Biochemist: A phenylalanine on one of the target's helices offers a minibinder an aromatic ring to lean on. The target is a pyruvate/ketoisovalerate oxidoreductase catalytic domain-containing protein from a Candidatus Lokiarchaeota archaeon, possibly just one domain of it.

Target sequence: MKSVGDIYNILIAGIGGQGVVRLGKILREFGIHTPLIKNVVGTETRGVSQREGSVSATARYLIDSRVYSLDQGYEVSDLISPLIPINDAHLVLGLEPLETIRNLRFISEQTVVIVNTHKHYPRDVIIGAEKEKTYPSTSKIVDLLDQFARRVISMDFNQLSTAKLKSAIYANTIILGVGVREFKEIFDKKIMRNLIRNSFKRAEANLKAFDLGYNLINEF

Starting binder: GYPLVYPEAKNIYSDEKGPIYVVILRDLDNGDEVVVVLGGRALLFIKQVFAIMKLFIPDREEYLRQLKEMADIFIENGLSEEDVREAYEEYSR

This is the structural model for those sequences.
């Protein structure tokens, strides 16, 4: 008897040094430790310049059909590719606004996008006199994402992290918390908190950041 | 810079949902190339490309010139003429 489950696709988009790879690893490890998830695949993709270039990571979950069944399941195959098909993302963690829009091709009317509106200017933009010409305003980026996604949750998470946790370094863990809240039918908060505790040297601050994001918008 | 793409579309596989294309996108800001596998959602993808062009090309005359050029490239590379025309009409207004 064949069993088919849904595939849940998570994309993390940002630049080198923002913790894209770490978040990808945390999300893939969550899938490994979660009984509802039969298979986990994912990868990282880097641009030409690793330090200032685009970085993305994926996590793809095959839901075990024996635990529950969804109408859009796959008939004969497990997850094969670590790459997300075009327009098939369910959750996008956008750590940087421009890098989020560069990945628009993965977004569709099923996608929830969580986007950090804190800009990270590329090196050539920083030295140029006309910054605004080469980096679109965040409001235009968010409006464009809103045109295609099911939902866009946008905020300057760096400012929030600084205000609540005295440092911007926790912004990505806040973003993770928001994303986990949006998919409560997949994510187990306890498992995720344990993975966070084991993944960061500053475990307690990152747990606070995760909880802050998880509780940020209660009408999710 | 502008995230202008140079699509090279090749049908590499067909299933019940239609042809699957490999489309190569080149990010003009950093020179990166992204390989995109495009299946049965071509209209949505075409609209997304046009929307990005609109975001990054503020001069309307240049935008419209590049939009027409991209539409022609999509048709020449085998994407549905009906889909391309629908998206073009929406984004040229």
């Amino acid at each position: 008897m064949k069993s088919v489950g849904d595939i849940y696709n998570i994309l993390i988009a940002g630049i080198g040094g923002q913790g894209v790879v770490r978040l990808g690893k945390i999300l893939r490890e969550f899938g490994i430790h979660t009984p509802l998830i039969k298979n986990v695949v994912g990868t990282e993709t880097r641009g030409v310049s690793q330090r200032e270039g685009s970085v993305s990571a994926t996590a793809r979950y095959l839901i075990d059909s024996r635990v529950y069944s969804l109408d859009q399941g796959y008939e004969v195959s497990d997850l094969i590719s670590p790459l997300i098909p075009i327009n098939d993302a369910h959750l996008v963690l956008g750590l940087e606004p421009l890098e989020t829009i560069r990945n628009l091709r993965f977004i569709s009317e099923q996608t929830v996008v969580i986007v950090n509106t804190h800009k990270h200017y590329p090196r050539d933009v920083i030295i140029g006199a006309e910054k605004e010409k080469t980096y679109p305003s965040t409001s235009k980026i968010v409006d464009l994402l809103d045109q295609f996604a099911r939902r866009v949750i946008s905020m300057d998470f760096n400012q929030l992290s600084t205000a609540k946790l005295k440092s911007a370094i926790y912004a990505n863990t806040i973003i993770l918390g928001v994303g986990v809240r949006e998919f409560k039918e997949i994510f187990d908060k306890k498992i995720m908190r344990n993975l966070i505790r084991n993944s960061f040297k500053r475990a307690e601050a990152n747990l606070k950041a995760f909880d802050l994001g998880y509780n940020l918008i209660n009408e999710f | 810079g502008y995230p202008l793409v140079y699509p090279e579309a090749k049908n590499i596989y067909s299933d019940e949902k239609g042809p699957i294309y490999v489309v190569i996108l080149r990010d003009l800001d950093n020179g990166d190339e992204v390989v995109v596998v495009l299946g049965g959602r071509a209209l949505l993808f075409i609209k997304q490309v046009f929307a990005i062009m609109k975001l990054f090309i503020p001069d309307r005359e240049e935008y419209l010139r590049q939009l027409k050029e991209m539409a022609d490239i999509f048709i020449e590379n085998g994407l549905s003429e009906e889909d391309v025309r629908e998206a073009y009409e929406e984004y040229s207004r």

Structural biologist: That ring is the target's F148. The binder's first helix lies against it and nearby L104 and L144, while its third strand runs past the target's I86 and R105. All structures and binding effects here are computed predictions, not experimental observations.

Biochemist: Each candidate is built on the running best and compared with it, beginning with the starting binder. What does K47V/I52V do?

Structural biologist: In the binder's first helix, K47 rests on the target's F148 and I52 on L104. A large loss is predicted, with no reliable binding pose. Shorter side chains may fall short of these hydrophobic partners, though either mutation could be responsible.

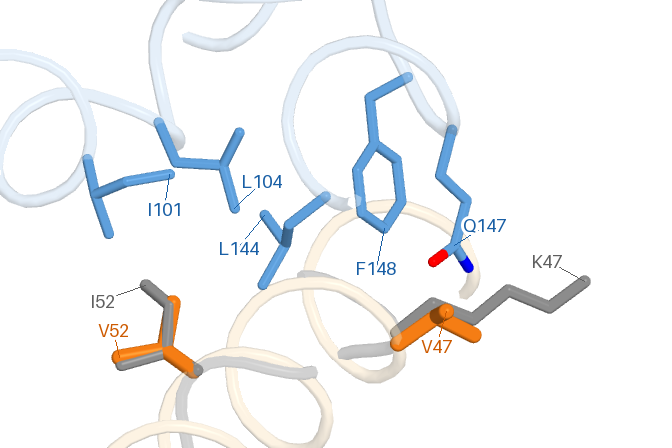
K47V/I52V near target I101, L104, L144, Q147 and F148, with old side chains gray, new ones orange and target residues blue. Each close-up shows one of several predicted models, with close polar atoms joined by dashes; the discussion ignores those that don't recur across predictions.

Biochemist: And I52M alone?

Structural biologist: This replaces the same L104 contact. Predicted binding is essentially unchanged, so I52 stays. Methionine touches the target's L104 and I101, and binder L55 also reaches I101, but the added contacts bring no evident benefit.

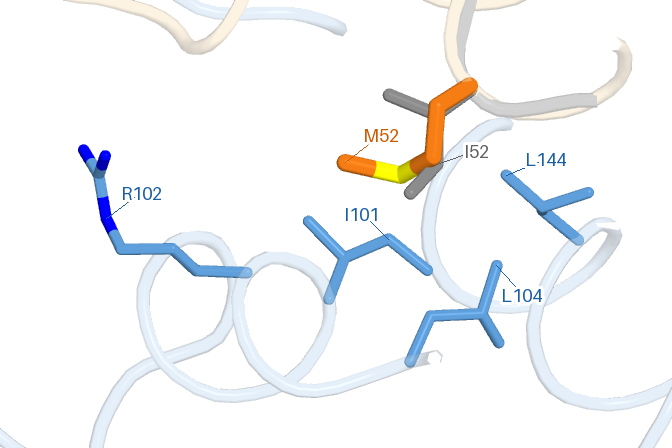
I52M with target I101, R102, L104 and L144.

Biochemist: What about I24E/G31D?

Structural biologist: Neither I24, in the binder's second strand, nor G31, in a loop, holds a steady target contact. The pair is predicted to improve binding and becomes the running best. Neither new residue engages the target, but the pose shifts. Binder V35 and V37 form backbone hydrogen bonds to R102 and R105, and L38 meets L104, while D27 loses its salt bridge to R102, V34 leaves R105 and V36 leaves I86. The effect appears indirect.

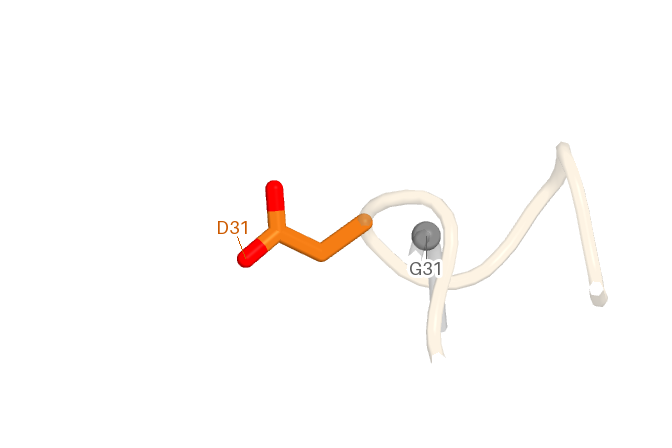
G31D, with the old binder laid onto the new pose and no target residue close enough to draw.

Biochemist: How does V37R/G39A fare?

Structural biologist: In the third strand, V37 has that backbone bond to the target's R105, and G39 only grazes I86 and R105. The calculation favors the pair, and both carry forward. R37 merely brushes R102 and R105, whereas A39 settles against I86 and I52 reaches L144. Added nonpolar packing may help, but neither mutation is isolated.

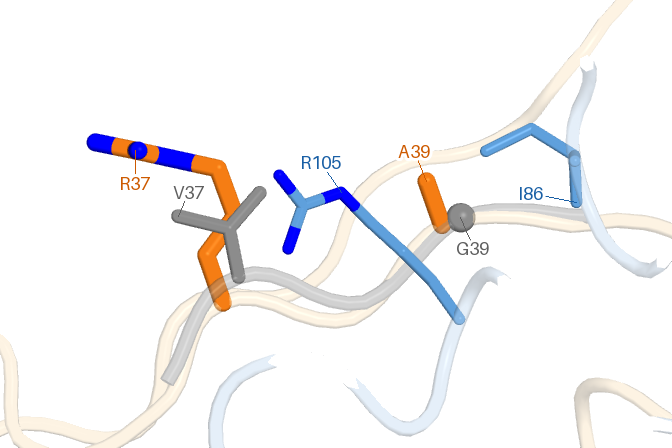
V37R/G39A with target I86 and R105.

Biochemist: And L38A, between those two?

Structural biologist: L38 lies against the target's L104. The predicted effect is negative. Alanine only skims R105, binder R37 sits near that like charge, and Q48 loses its hydrogen bond to the I107 backbone. Although A39 gains a backbone bond to N87, leucine's hydrophobic reach is probably missed.

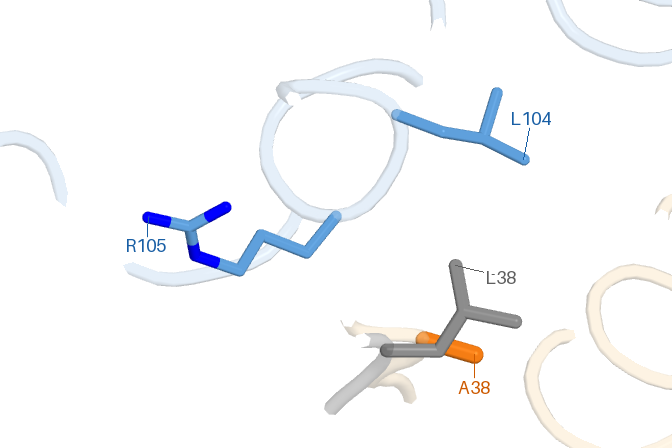
L38A with target L104 and R105.

Biochemist: What happens with V34A/I52P?

Structural biologist: Strand residue V34 hardly contacts the target's R51, while I52 touches L104 and L144. The calculation strongly disfavors this candidate and finds no dependable pose. Proline lacks the amide hydrogen a helix needs, making it the likelier culprit.

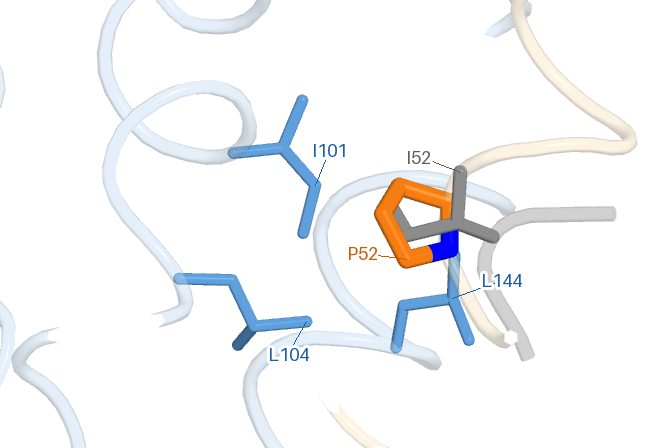
I52P with target I101, L104 and L144.

Biochemist: And L38F/L44E?

Structural biologist: L38 contacts the target's L104, and L44, in the first helix, contacts N87 and F148. Binding is predicted to be severely impaired, and the pose is uncertain. Phenylalanine could crowd the interface, or glutamate could pay for burying a charge beside F148.

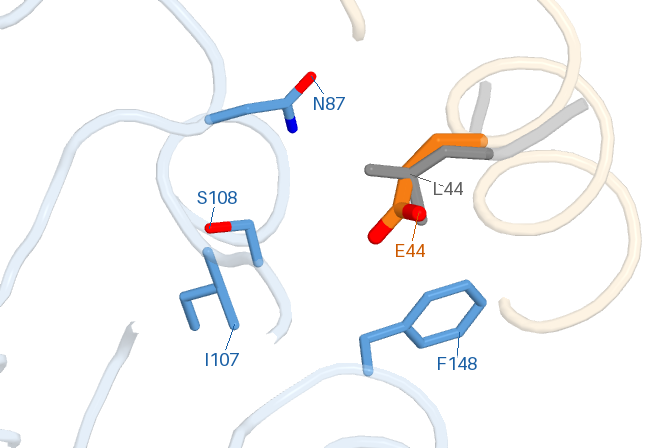
L44E with target N87, I107, S108 and F148.

Biochemist: What about I20W/I52L?

Structural biologist: Loop residue I20 leans on the target's I86, and I52 on L104 and L144. This is a predicted loss. W20 keeps I86, but L52 retains only L104. New contacts elsewhere, including binder F56 with I101, evidently fail to compensate. Tryptophan's bulk or leucine's different branching might be at fault.

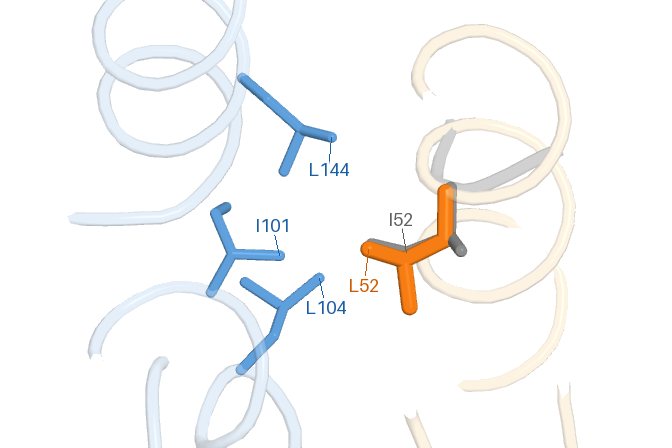
I52L with target I101, L104 and L144.

Biochemist: How about P3V?

Structural biologist: P3, in the first strand, has no persistent target contact. The predicted effect is positive, so V3 joins the running best. Valine makes no steady contact either, and I52 loses L144, so the contacts don't explain it. Valine may simply suit a strand better.

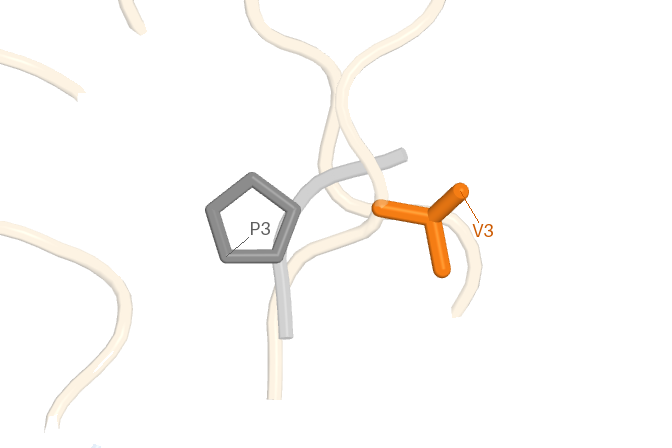
P3V, with no target residue close enough to draw.

Biochemist: And A51L/L55M?

Structural biologist: Both are in the first helix. A51 nestles against the target's L144 and F148, while L55 touches I101, P136, K140, I141 and L144. A large predicted loss follows, without a trustworthy pose. Leucine may overfill alanine's space, though methionine could contribute.

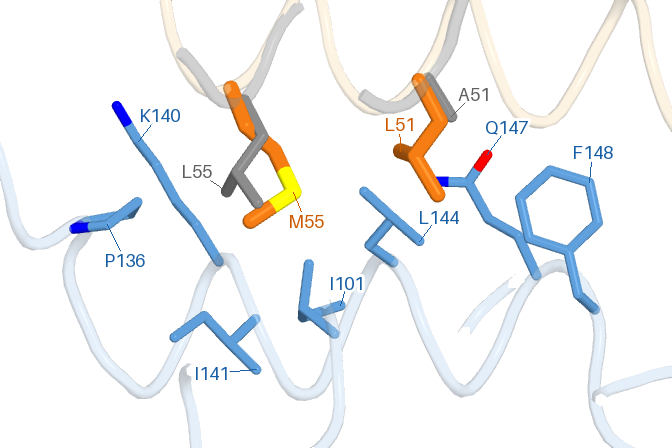
A51L/L55M laid onto the earlier pose, with target I101, P136, K140, I141, L144, Q147 and F148.

Biochemist: What if the pair is E33D/A51L?

Structural biologist: Strand residue E33 hydrogen-bonds to the target's S49 and lies against R51, forming a salt bridge. A51 contacts L144 and F148. The predicted effect is strongly negative, again with no credible pose. Sharing A51L with the previous candidate points toward crowding, without proving it.

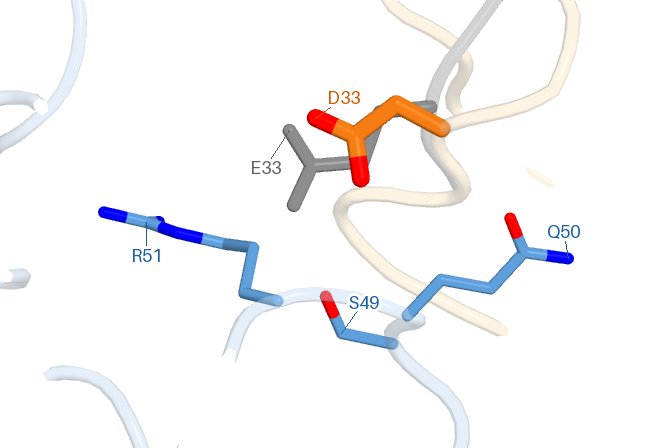
E33D laid onto the earlier pose, with target S49, Q50 and R51.

Biochemist: And V35W/L44Q?

Structural biologist: V35 bonds through its backbone to the target's R102, and L44 touches N87 and F148. The pair is heavily disfavored by the calculation. W35 keeps the bond and adds packing against L98 and R102, but Q44 retains only F148. Binder E33 loses S49, and L55 loses I101. Bulk at 35 or polarity at 44 could outweigh the new packing.

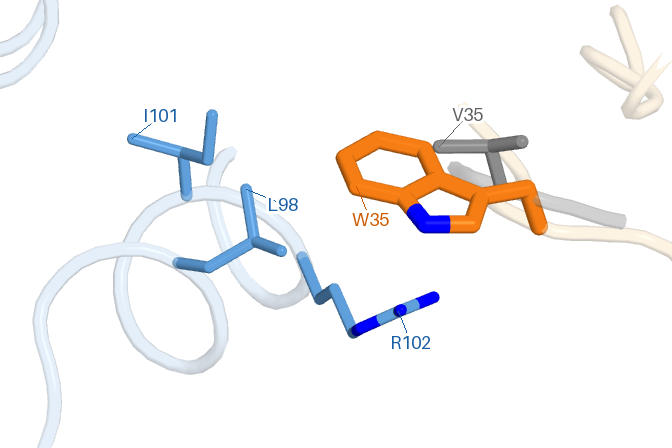
V35W with target L98, I101 and R102.

Biochemist: What does E33P/V34A do?

Structural biologist: E33 engages the target's S49 and R51, while V34 now grazes V48, S49 and R102. It is predicted to impair binding. Neither replacement holds a contact, and the pose moves. Binder D15 and K17 form salt bridges to R102 and E99, but V35 loses R102, L38 loses L104 and A39 loses I86. Proline may distort the strand.

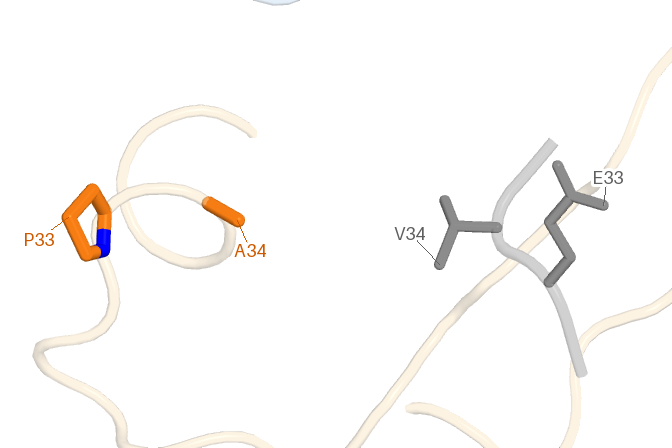
E33P/V34A, with the old binder laid onto the new pose and no target residue close enough to draw.

Biochemist: And K10E/E33S?

Structural biologist: Loop residue K10 has no steady target partner, and E33 has its hydrogen bond to S49 and salt bridge to R51. This is a predicted gain, and the new running best. S33 rests against the target's Q50, while E10 stays unengaged. The salt bridge appears dispensable, although these contacts don't show which mutation helps.

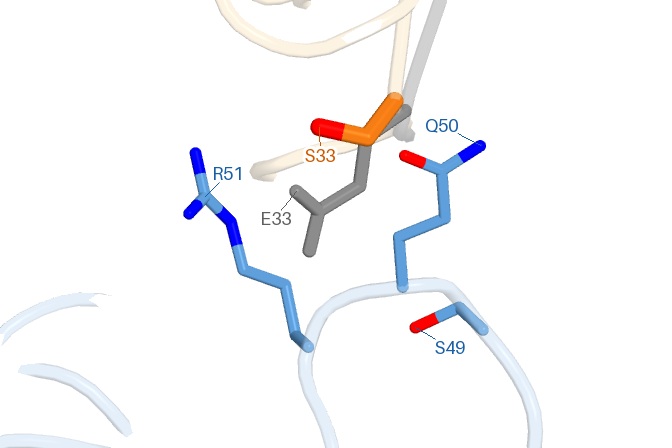
E33S with target S49, Q50 and R51.

Biochemist: What about V35L?

Structural biologist: V35 still has its backbone bond to the target's R102. The calculation disfavors leucine by a wide margin. The pose shifts and that bond disappears, along with the contacts of binder S33 with Q50, L38 with L104 and L55 with I141, though F45 gains I86 and Q48 bonds to N87. Valine's beta-branching may help hold the strand in place.

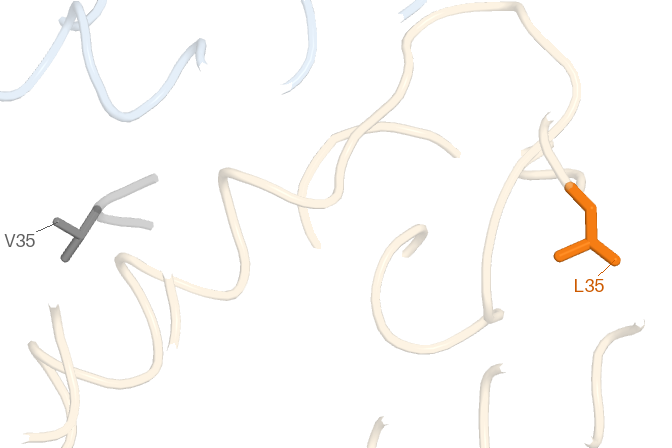
V35L, with the old binder laid onto the new pose and no target residue close enough to draw.

Biochemist: And Y2F/L55I?

Structural biologist: Y2, in the first strand, just brushes the target's T134, and L55 contacts P136, K140, I141 and L144. A large loss is predicted. F2 has no steady contact and S33 leaves Q50, yet I55 keeps leucine's partners, and I52 and F56 gain packing. The contacts explain little, but isoleucine may suit the helix less well.

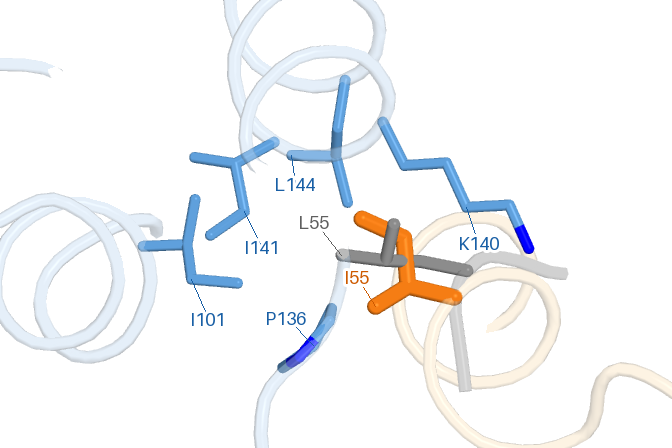
L55I with target I101, P136, K140, I141 and L144.

Biochemist: How does V35N compare?

Structural biologist: This changes the valine whose backbone bonds to the target's R102. It is predicted to impair binding greatly. The binder shifts, N35 holds no steady contact, and S33 loses Q50. With polar and greasy replacements both disfavored, valine's shape and strand preference probably matter.

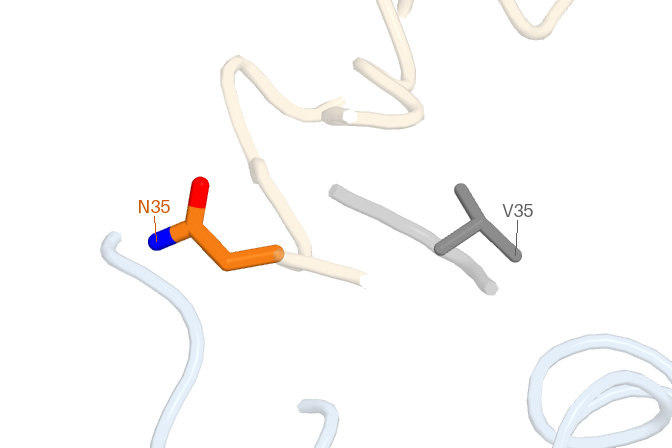
V35N, with the old binder laid onto the new pose and no target residue close enough to draw.

Biochemist: Which design is best overall?

Structural biologist: The one carrying P3V/K10E/I24E/G31D/E33S/V37R/G39A. It is predicted to bind far better than the start, with a confidently modelled interface.

Final binder: GYVLVYPEAENIYSDEKGPIYVVELRDLDNDDSVVVRLAGRALLFIKQVFAIMKLFIPDREEYLRQLKEMADIFIENGLSEEDVREAYEEYSR

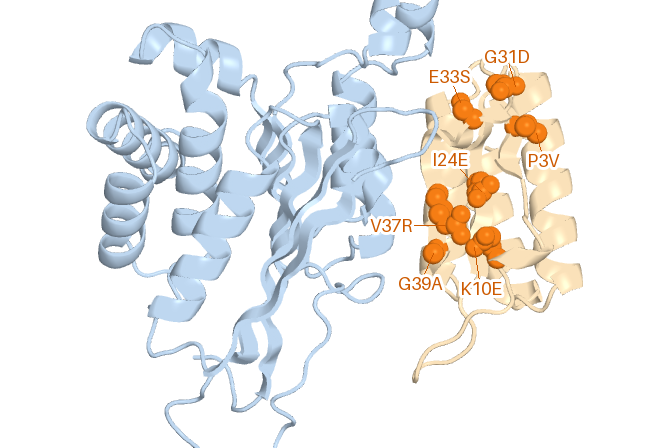
The final complex, with the target pale blue, the binder pale orange and side chains differing from the start as orange spheres.

Biochemist: So what does this target want from a binder?

Structural biologist: The predictions favor a closely fitted, largely hydrophobic helix face. Binder L44 and K47 rest on the target's F148, small A51 fits against L144 and F148, I52 covers L104, and L55 and F56 extend toward P136. Methionine is tolerated at 52. Binder Q48 hydrogen-bonds to the L104 and I107 backbones, and Y91 to Q147, though neither is varied.

In the binder's third strand, the predictions favor valine at 35, with its backbone bond to R102, and leucine at 38 against L104. Serine is accommodated at 33. They argue against replacing V35 or trimming L38 and, less certainly because those mutations come in pairs, against bulk at 51, polarity at 44 and proline at 33 or 52. The predicted gains all leave the first helix's sequence intact, and more contacts alone do not ensure a better prediction.